Designing a minibinder against a DUF4920 domain

The site on this DUF4920 domain-containing protein from Bacteroidota posed a mixed chemical problem. An exposed strand offered backbone groups needing hydrogen-bond partners, while nonpolar side chains lay among charged ones that are costly to bury. The effects below come from structures and outcomes that were computed, not measured, and real binding may differ.

Target: MQINPNQKPIHKVKPLLHKIFYGEKISSDHAFPVEELKSKMGEKDELECKVSGVVDAVCQKKGCWMELKNEKGENLRVTFKDYEFFVPLDCKGKTAIVDGIAKVEVTSIQDLKEYAKDDGQSQEEINAIKEPLEELVFEAKGVILQ

Starting binder, 83 residues: GQKLYIEFESPNGQMVEAELDKNNIMNFEVILTKEQAEEMKEQLKEQLVKAGVVKSVEIDIEKLEDLPGGKVKATYRLKLKLQ

Predicted complex (target, then binder):
Amino acid sequence: MQINPNQKPIHKVKPLLHKIFYGEKISSDHAFPVEELKSKMGEKDELECKVSGVVDAVCQKKGCWMELKNEKGENLRVTFKDYEFFVPLDCKGKTAIVDGIAKVEVTSIQDLKEYAKDDGQSQEEINAIKEPLEELVFEAKGVILQ
Amino acid sequence: GQKLYIEFESPNGQMVEAELDKNNIMNFEVILTKEQAEEMKEQLKEQLVKAGVVKSVEIDIEKLEDLPGGKVKATYRLKLKLQ
């Protein structure tokens, strides 16, 4: 690196923190936005991939899950492999890259009705449950926060 | 222990990577001037705290090795207290 000798810095040059890696040290190569995940999944039940997005929520107890904001649908819930690492409780708003496995989780009609009953919903509300719930979730082996 | 790595750019543009060990210690080496080496401790501490990486960090210079051109190779030891 060559410094121009005719310029004095206005302030001292400081170290610049670039990336923080939680869990496995992953690369950002080939990450795609969370909004593309459903399309990339197609009919698959699982997909090994890297996803990028803005952190919209973080578990306030231990940082053991977070959500990435999805402008095209439901936020992506991200959990961490084997609970070997956690993210900071105050990382909402940061850009994350997660590397791991996207999965489709299915909750049966019977289970949904049981949850609704436990939640105190009326018999009419319970009877209105006609379809299972399918959710995309993500288990990350590593996370970059920027 | 928490698995954690950081990547930062030194005052002179050197890219530095450091991994947290099982004792919450990070070590790394940087080539800089003696003045920069002393200033580096507080500057990096401020950035790690601001970024939410740590509650606190103790930073020591464990070794200074003189190099040509008024430079030193400074070996840093960071002891992290995580959130």

The binder's first strand paired with target residues 16–23, with its helix alongside. Each design was built on, and compared with, the best so far, called the template.

1. M40A/Q47A/L48F changed the helix, where M40 touched target P15, L48 touched target L17, and Q47 hydrogen-bonded to the backbone of both. The set was likely, relative to the template, very detrimental to binding. No reliable complex emerged, so the cause could not be traced.

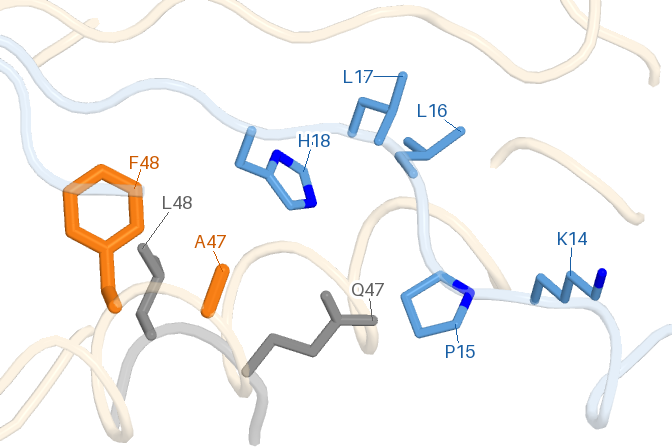
Q47A/L48F beside target P15, L16 and L17, with old side chains gray, new ones orange and target residues blue. Here and below, any dashes link polar atoms that lie close in one sampled model; only those that persist from model to model count as bonds in the text.

2. N12E/Q47R/Y76F replaced the same glutamine and two residues without stable target contacts. The binder appeared to bind far less tightly in the prediction. R47 still touched target L17 but made no backbone hydrogen bonds. That may have contributed, though the other replacements could have disturbed the fold.

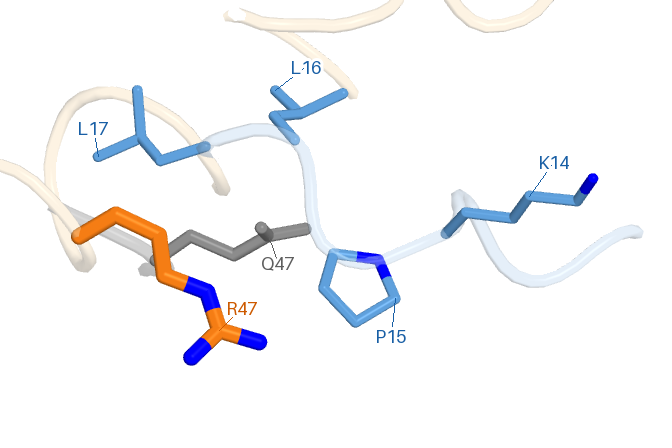
Q47R beside target P15, L16 and L17.

3. K3V/N12L changed two loops. K3 formed a salt bridge with target E84 and a backbone hydrogen bond with target G23, while N12 had no lasting partner. As far as predicted binding went, the pair was detrimental. V3 kept the backbone bond, but an uncharged side chain cannot form the salt bridge, a plausible cost.

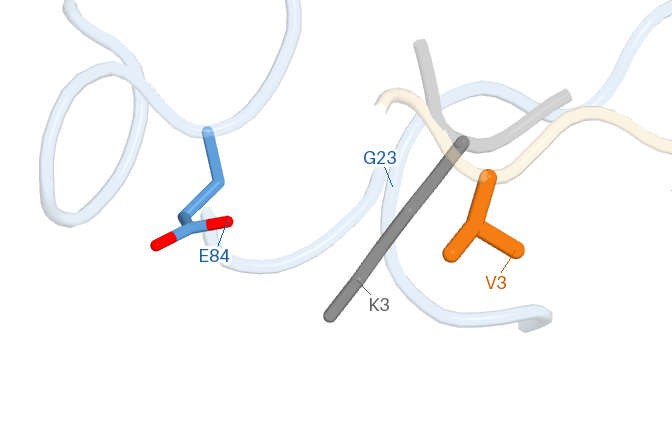
K3V beside target G23 and E84.

4. E17D/Q47E shortened the second-strand acid paired with target K25 and put a charge on the helix's hydrogen-bonding glutamine site. It improved predicted binding and became the template. D17 kept its salt bridge. E47 lay against target P15, L16 and L17 and bonded to the backbone of the last two, probably because a carboxylate readily accepts hydrogen bonds from backbone NH groups. Binder E9 also gained a salt bridge with target K14.

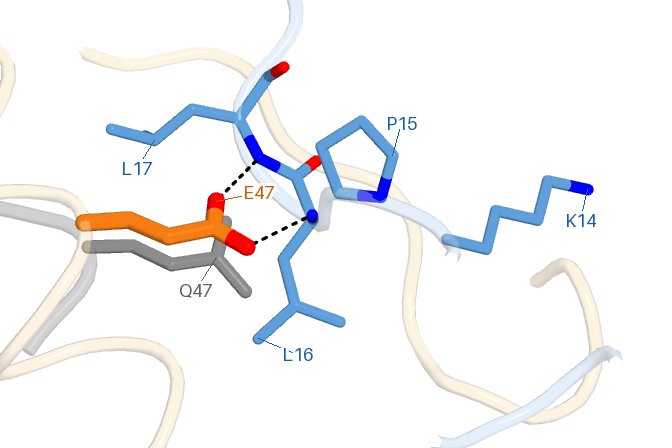
Q47E beside target P15, L16 and L17.

5. Y5F/I6L/F8M altered the first strand, where Y5 touched target F21 and K25, I6 touched target L17, and F8 touched target L16 and L17. The short version: likely better binding, and all three were carried forward. F5 and M8 kept those partners, while L6 also reached target I20, perhaps fitting the nonpolar patch more snugly.

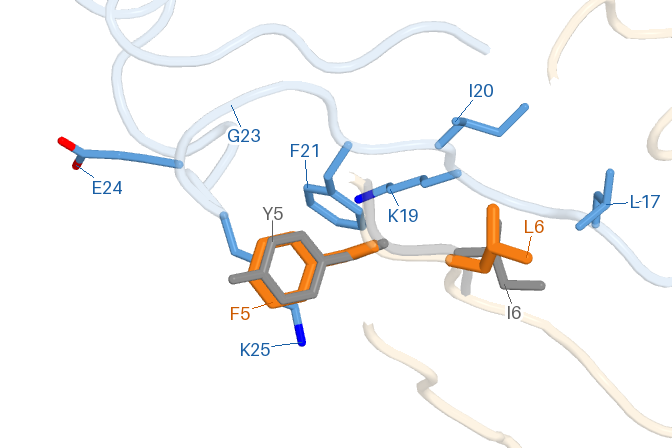
Y5F/I6L beside target L17, I20, F21 and K25.

6. Q2V/D17E restored the longer acid opposite target K25 and replaced Q2, which touched target F85 and hydrogen-bonded to the backbone of target F86. The pair was likely detrimental to binding. E17 kept the salt bridge, but V2 only grazed target E84 and F85. Valine's side chain cannot hydrogen-bond, making it the likelier cause.

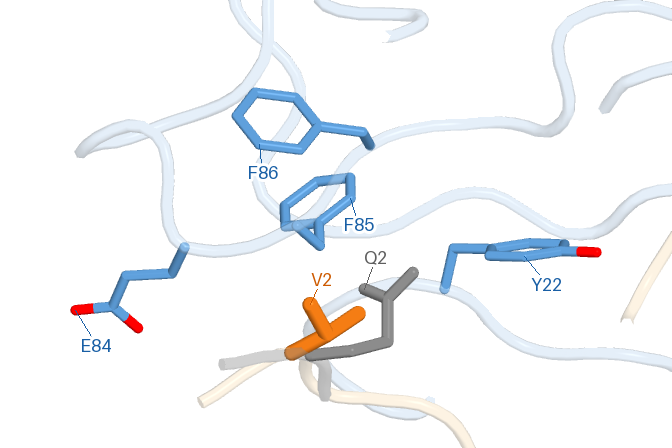
Q2V beside target E84, F85 and F86.

7. Q2E/P11V/Q43F replaced Q2 again, along with P11, which touched target L16, and Q43, which touched target V13 and L16 and bonded to the target's K14 backbone. The modelled binder appeared to bind far less tightly. The complex was too uncertain to read, although losing two hydrogen-bonding amides was a possible reason.

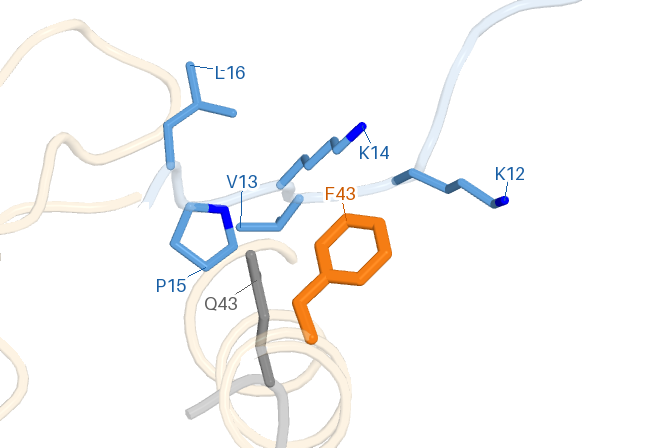
Q43F beside target V13, K14 and L16.

8. F5L/L6A/E47F changed the residues resting against target F21 and K25, L17 and I20, and P15–L17, respectively. For predicted binding, this was strongly detrimental. L5 kept its contacts, but A6 scarcely reached target L17 and lost I20, and F47 made no backbone hydrogen bonds. Thinner packing and lost polar contacts probably added up.

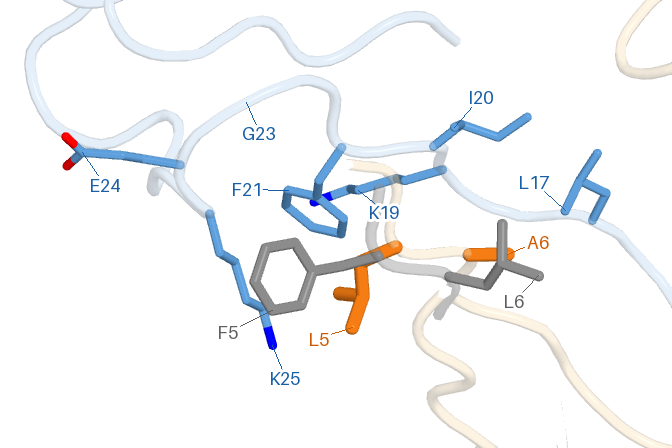
F5L/L6A beside target L17, I20, F21 and K25.

9. F5S/D17E changed two residues touching target K25, with F5 also meeting target F21. It had essentially no effect on predicted binding, and the template stayed. S5 kept its contact and backbone bond with F21, and E17 kept the salt bridge. Position 5 apparently worked mainly through its backbone.

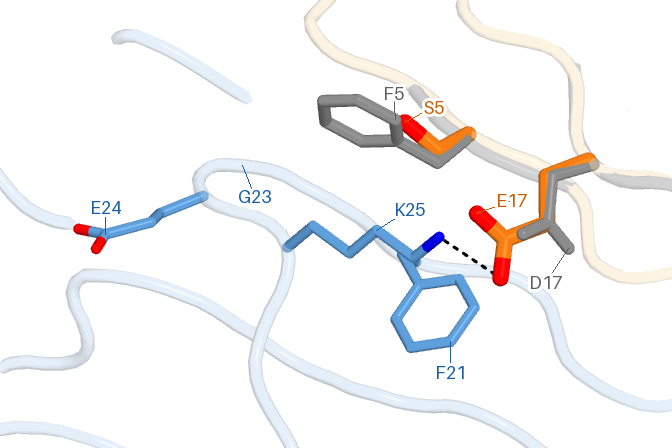
F5S/D17E beside target F21 and K25.

10. Q2T/G52K replaced the glutamine bonded to target F86 and a loop glycine that only brushed target P88 and D90. In short: likely worse binding. K52 gained a salt bridge with D90, but T2 lost the hydrogen bond, perhaps being too short. Replacing a loop glycine may also have strained the binder.

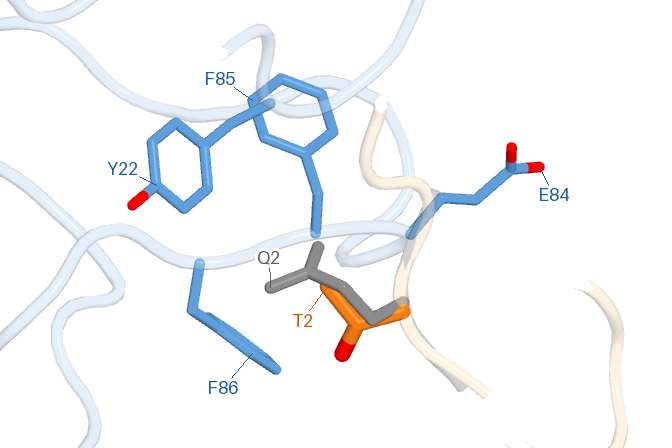
Q2T beside target E84, F85 and F86.

11. D21Q/A51E/L82F changed two loop residues with no consistent target contact, plus helix residue A51, which lightly touched several target residues, including K94. The set was likely beneficial for binding and became the template. E51 formed a salt bridge with K94 and F82 met target F86, while Q21 found no partner. Either new contact may have outweighed the loss of D17's salt bridge to target K25.

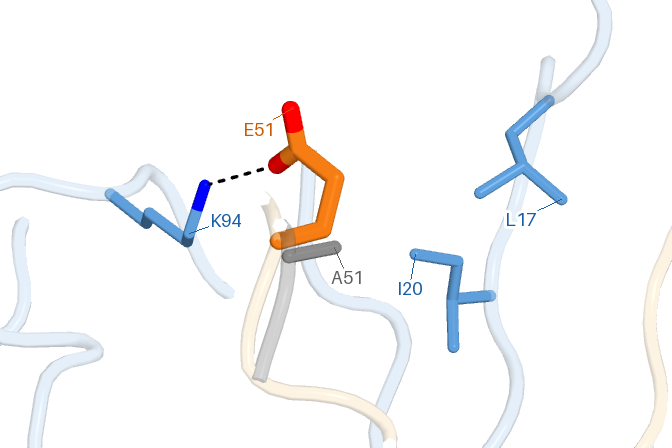
A51E beside target L17, I20 and K94.

12. Q2E/L48F replaced the glutamine at target F86 and the leucine at target L17. The binder appeared, by computation, to bind far less tightly. E2 lost stable contact, F48 hardly met L17, and binder L6 lost L17 too. Glutamate lacks glutamine's hydrogen-bond donor, and the ring may have been too bulky; either could explain the drop.

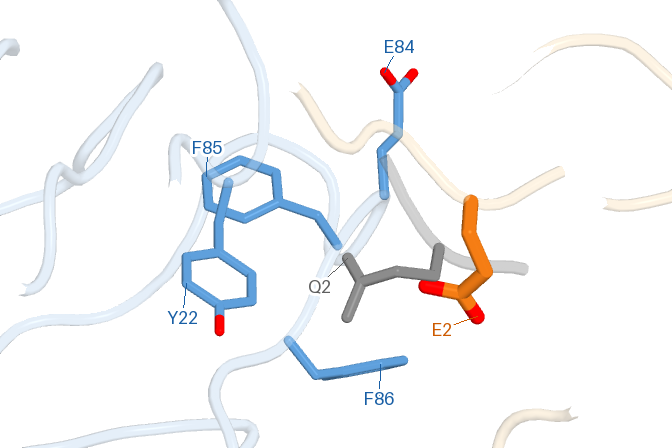
Q2E beside target E84, F85 and F86.

13. N27V/K50R changed a third-strand residue and a helix residue, neither in steady touch with the target. As far as predicted binding went, the pair was neutral and was not kept. Neither new residue engaged the target, and the return of D17's salt bridge to target K25 brought no evident gain.

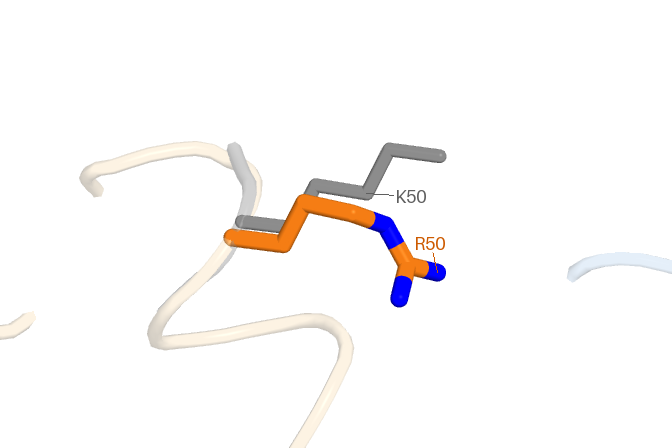
K50R, with no target residue near enough to draw.

14. E9Y/E47K removed two acids. E9 paired with target K14 and hydrogen-bonded to target H18 and the L16 backbone, while E47 bonded to the target's L16 and L17 backbone. This left predicted binding about the same, and the template stood. Y9 kept its backbone bond and lay against K14 and H18, while K47 touched only L17. Tyrosine packing may have compensated, but the contacts did not really explain this tolerance.

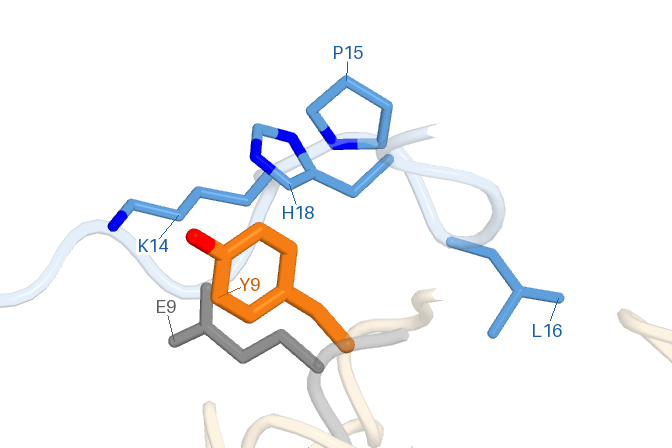
E9Y beside target K14, L16 and H18.

15. L4V/E7W/M40V replaced L4 at target Y22, M40 at target L16, and E7, which touched target F21, formed a salt bridge with target K25 and made backbone bonds to target H18 and K19. The short version: likely worse binding. Both valines kept their partners. W7 retained the backbone bonds and lay against K19 and F21, but lost the salt bridge, a possible cause alongside the smaller valines.

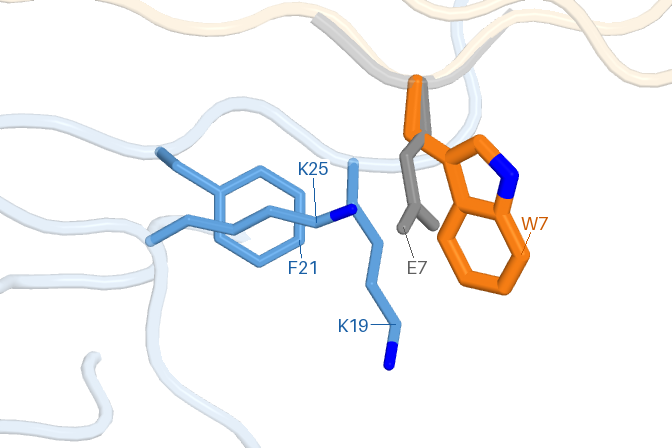
E7W beside target K19, F21 and K25.

16. E9D/Q43M/L44K changed E9 and Q43, both partners of target K14, and L44, which touched target L17. The set was likely very detrimental to binding. D9 lost its salt bridge, M43 lost the backbone hydrogen bond, and K44 lost L17. Putting a charge into a nonpolar contact was probably especially costly.

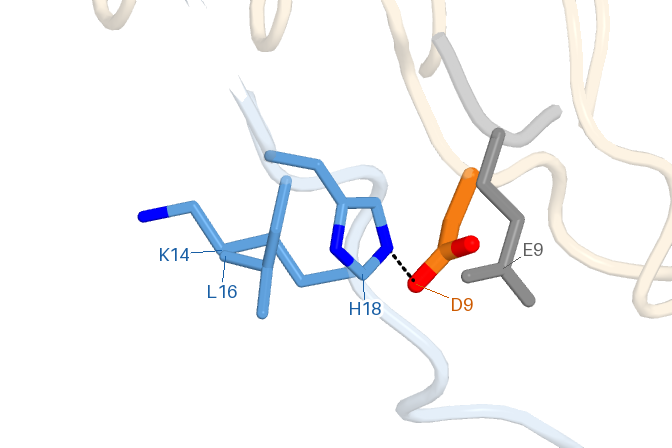
E9D beside target K14, L16 and H18.

17. E51K/F82A replaced the partners of target K94 and F86. The modelled binder appeared to bind less tightly. K51 touched target L17 but put a positive charge near K94, and A82 no longer held F86. This suggested that at least one of design 11's new contacts mattered, without showing which.

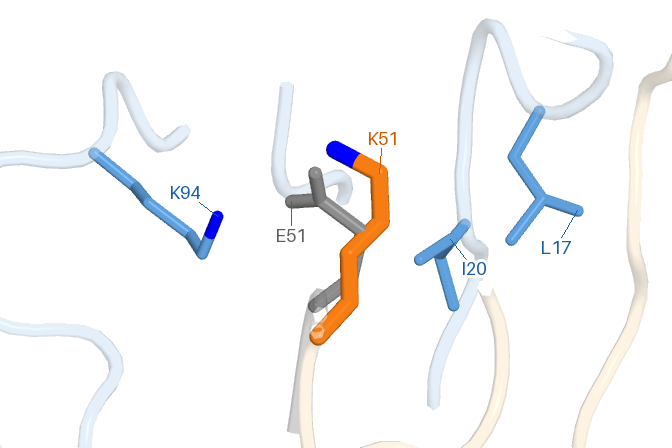
E51K beside target L17, I20 and K94.

18. L4V/F5S/E7K changed first-strand residues that touched target Y22, F21 and K25. For predicted binding, it was strongly detrimental, and no dependable binding arrangement was found. F5S had been tolerated earlier, so suspicion fell on the smaller V4 and on K7, which target K19 and K25 might repel.

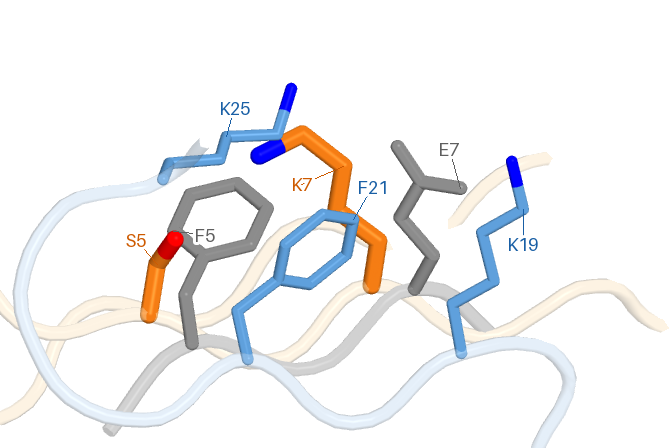
E7K/F5S overlaid on the template's pose, beside target K19, F21 and K25.

Design 11 was the best overall, carrying Y5F/I6L/F8M/E17D/D21Q/Q47E/A51E/L82F. It was predicted to bind far better than the start, with a confidently modelled interface.

Final binder: GQKLFLEMESPNGQMVDAELQKNNIMNFEVILTKEQAEEMKEQLKEELVKEGVVKSVEIDIEKLEDLPGGKVKATYRLKLKFQ

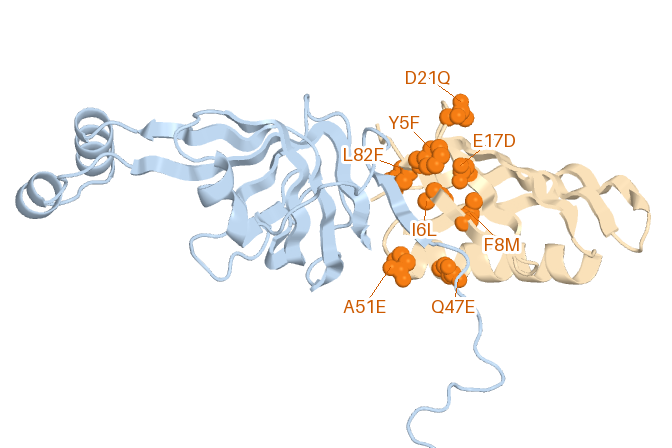
The final complex, with the target pale blue, the binder pale orange and side chains differing from the start as orange spheres.

The predictions favored a binder whose positions 3, 5, 7 and 9 paired backbone to backbone with the target strand. Nonpolar side chains covered target L16, L17, I20 and Y22, notably leucines at binder positions 4, 6, 44 and 48. Glutamines at 2 and 43 bonded to the target backbone, and F82 met target F86. Charges were best complementary: binder K3 with target E84, E7 with target K25, and E51 with target K94. Glutamate suited positions 9 and 47, although tyrosine and lysine there were tolerated together, and position 5 accepted serine.

The predictions argued against replacing Q2, shrinking L6, enlarging L48, charging position 44, or placing lysines opposite the target's lysines. Because replacements always came in groups, each of these preferences remained an inference.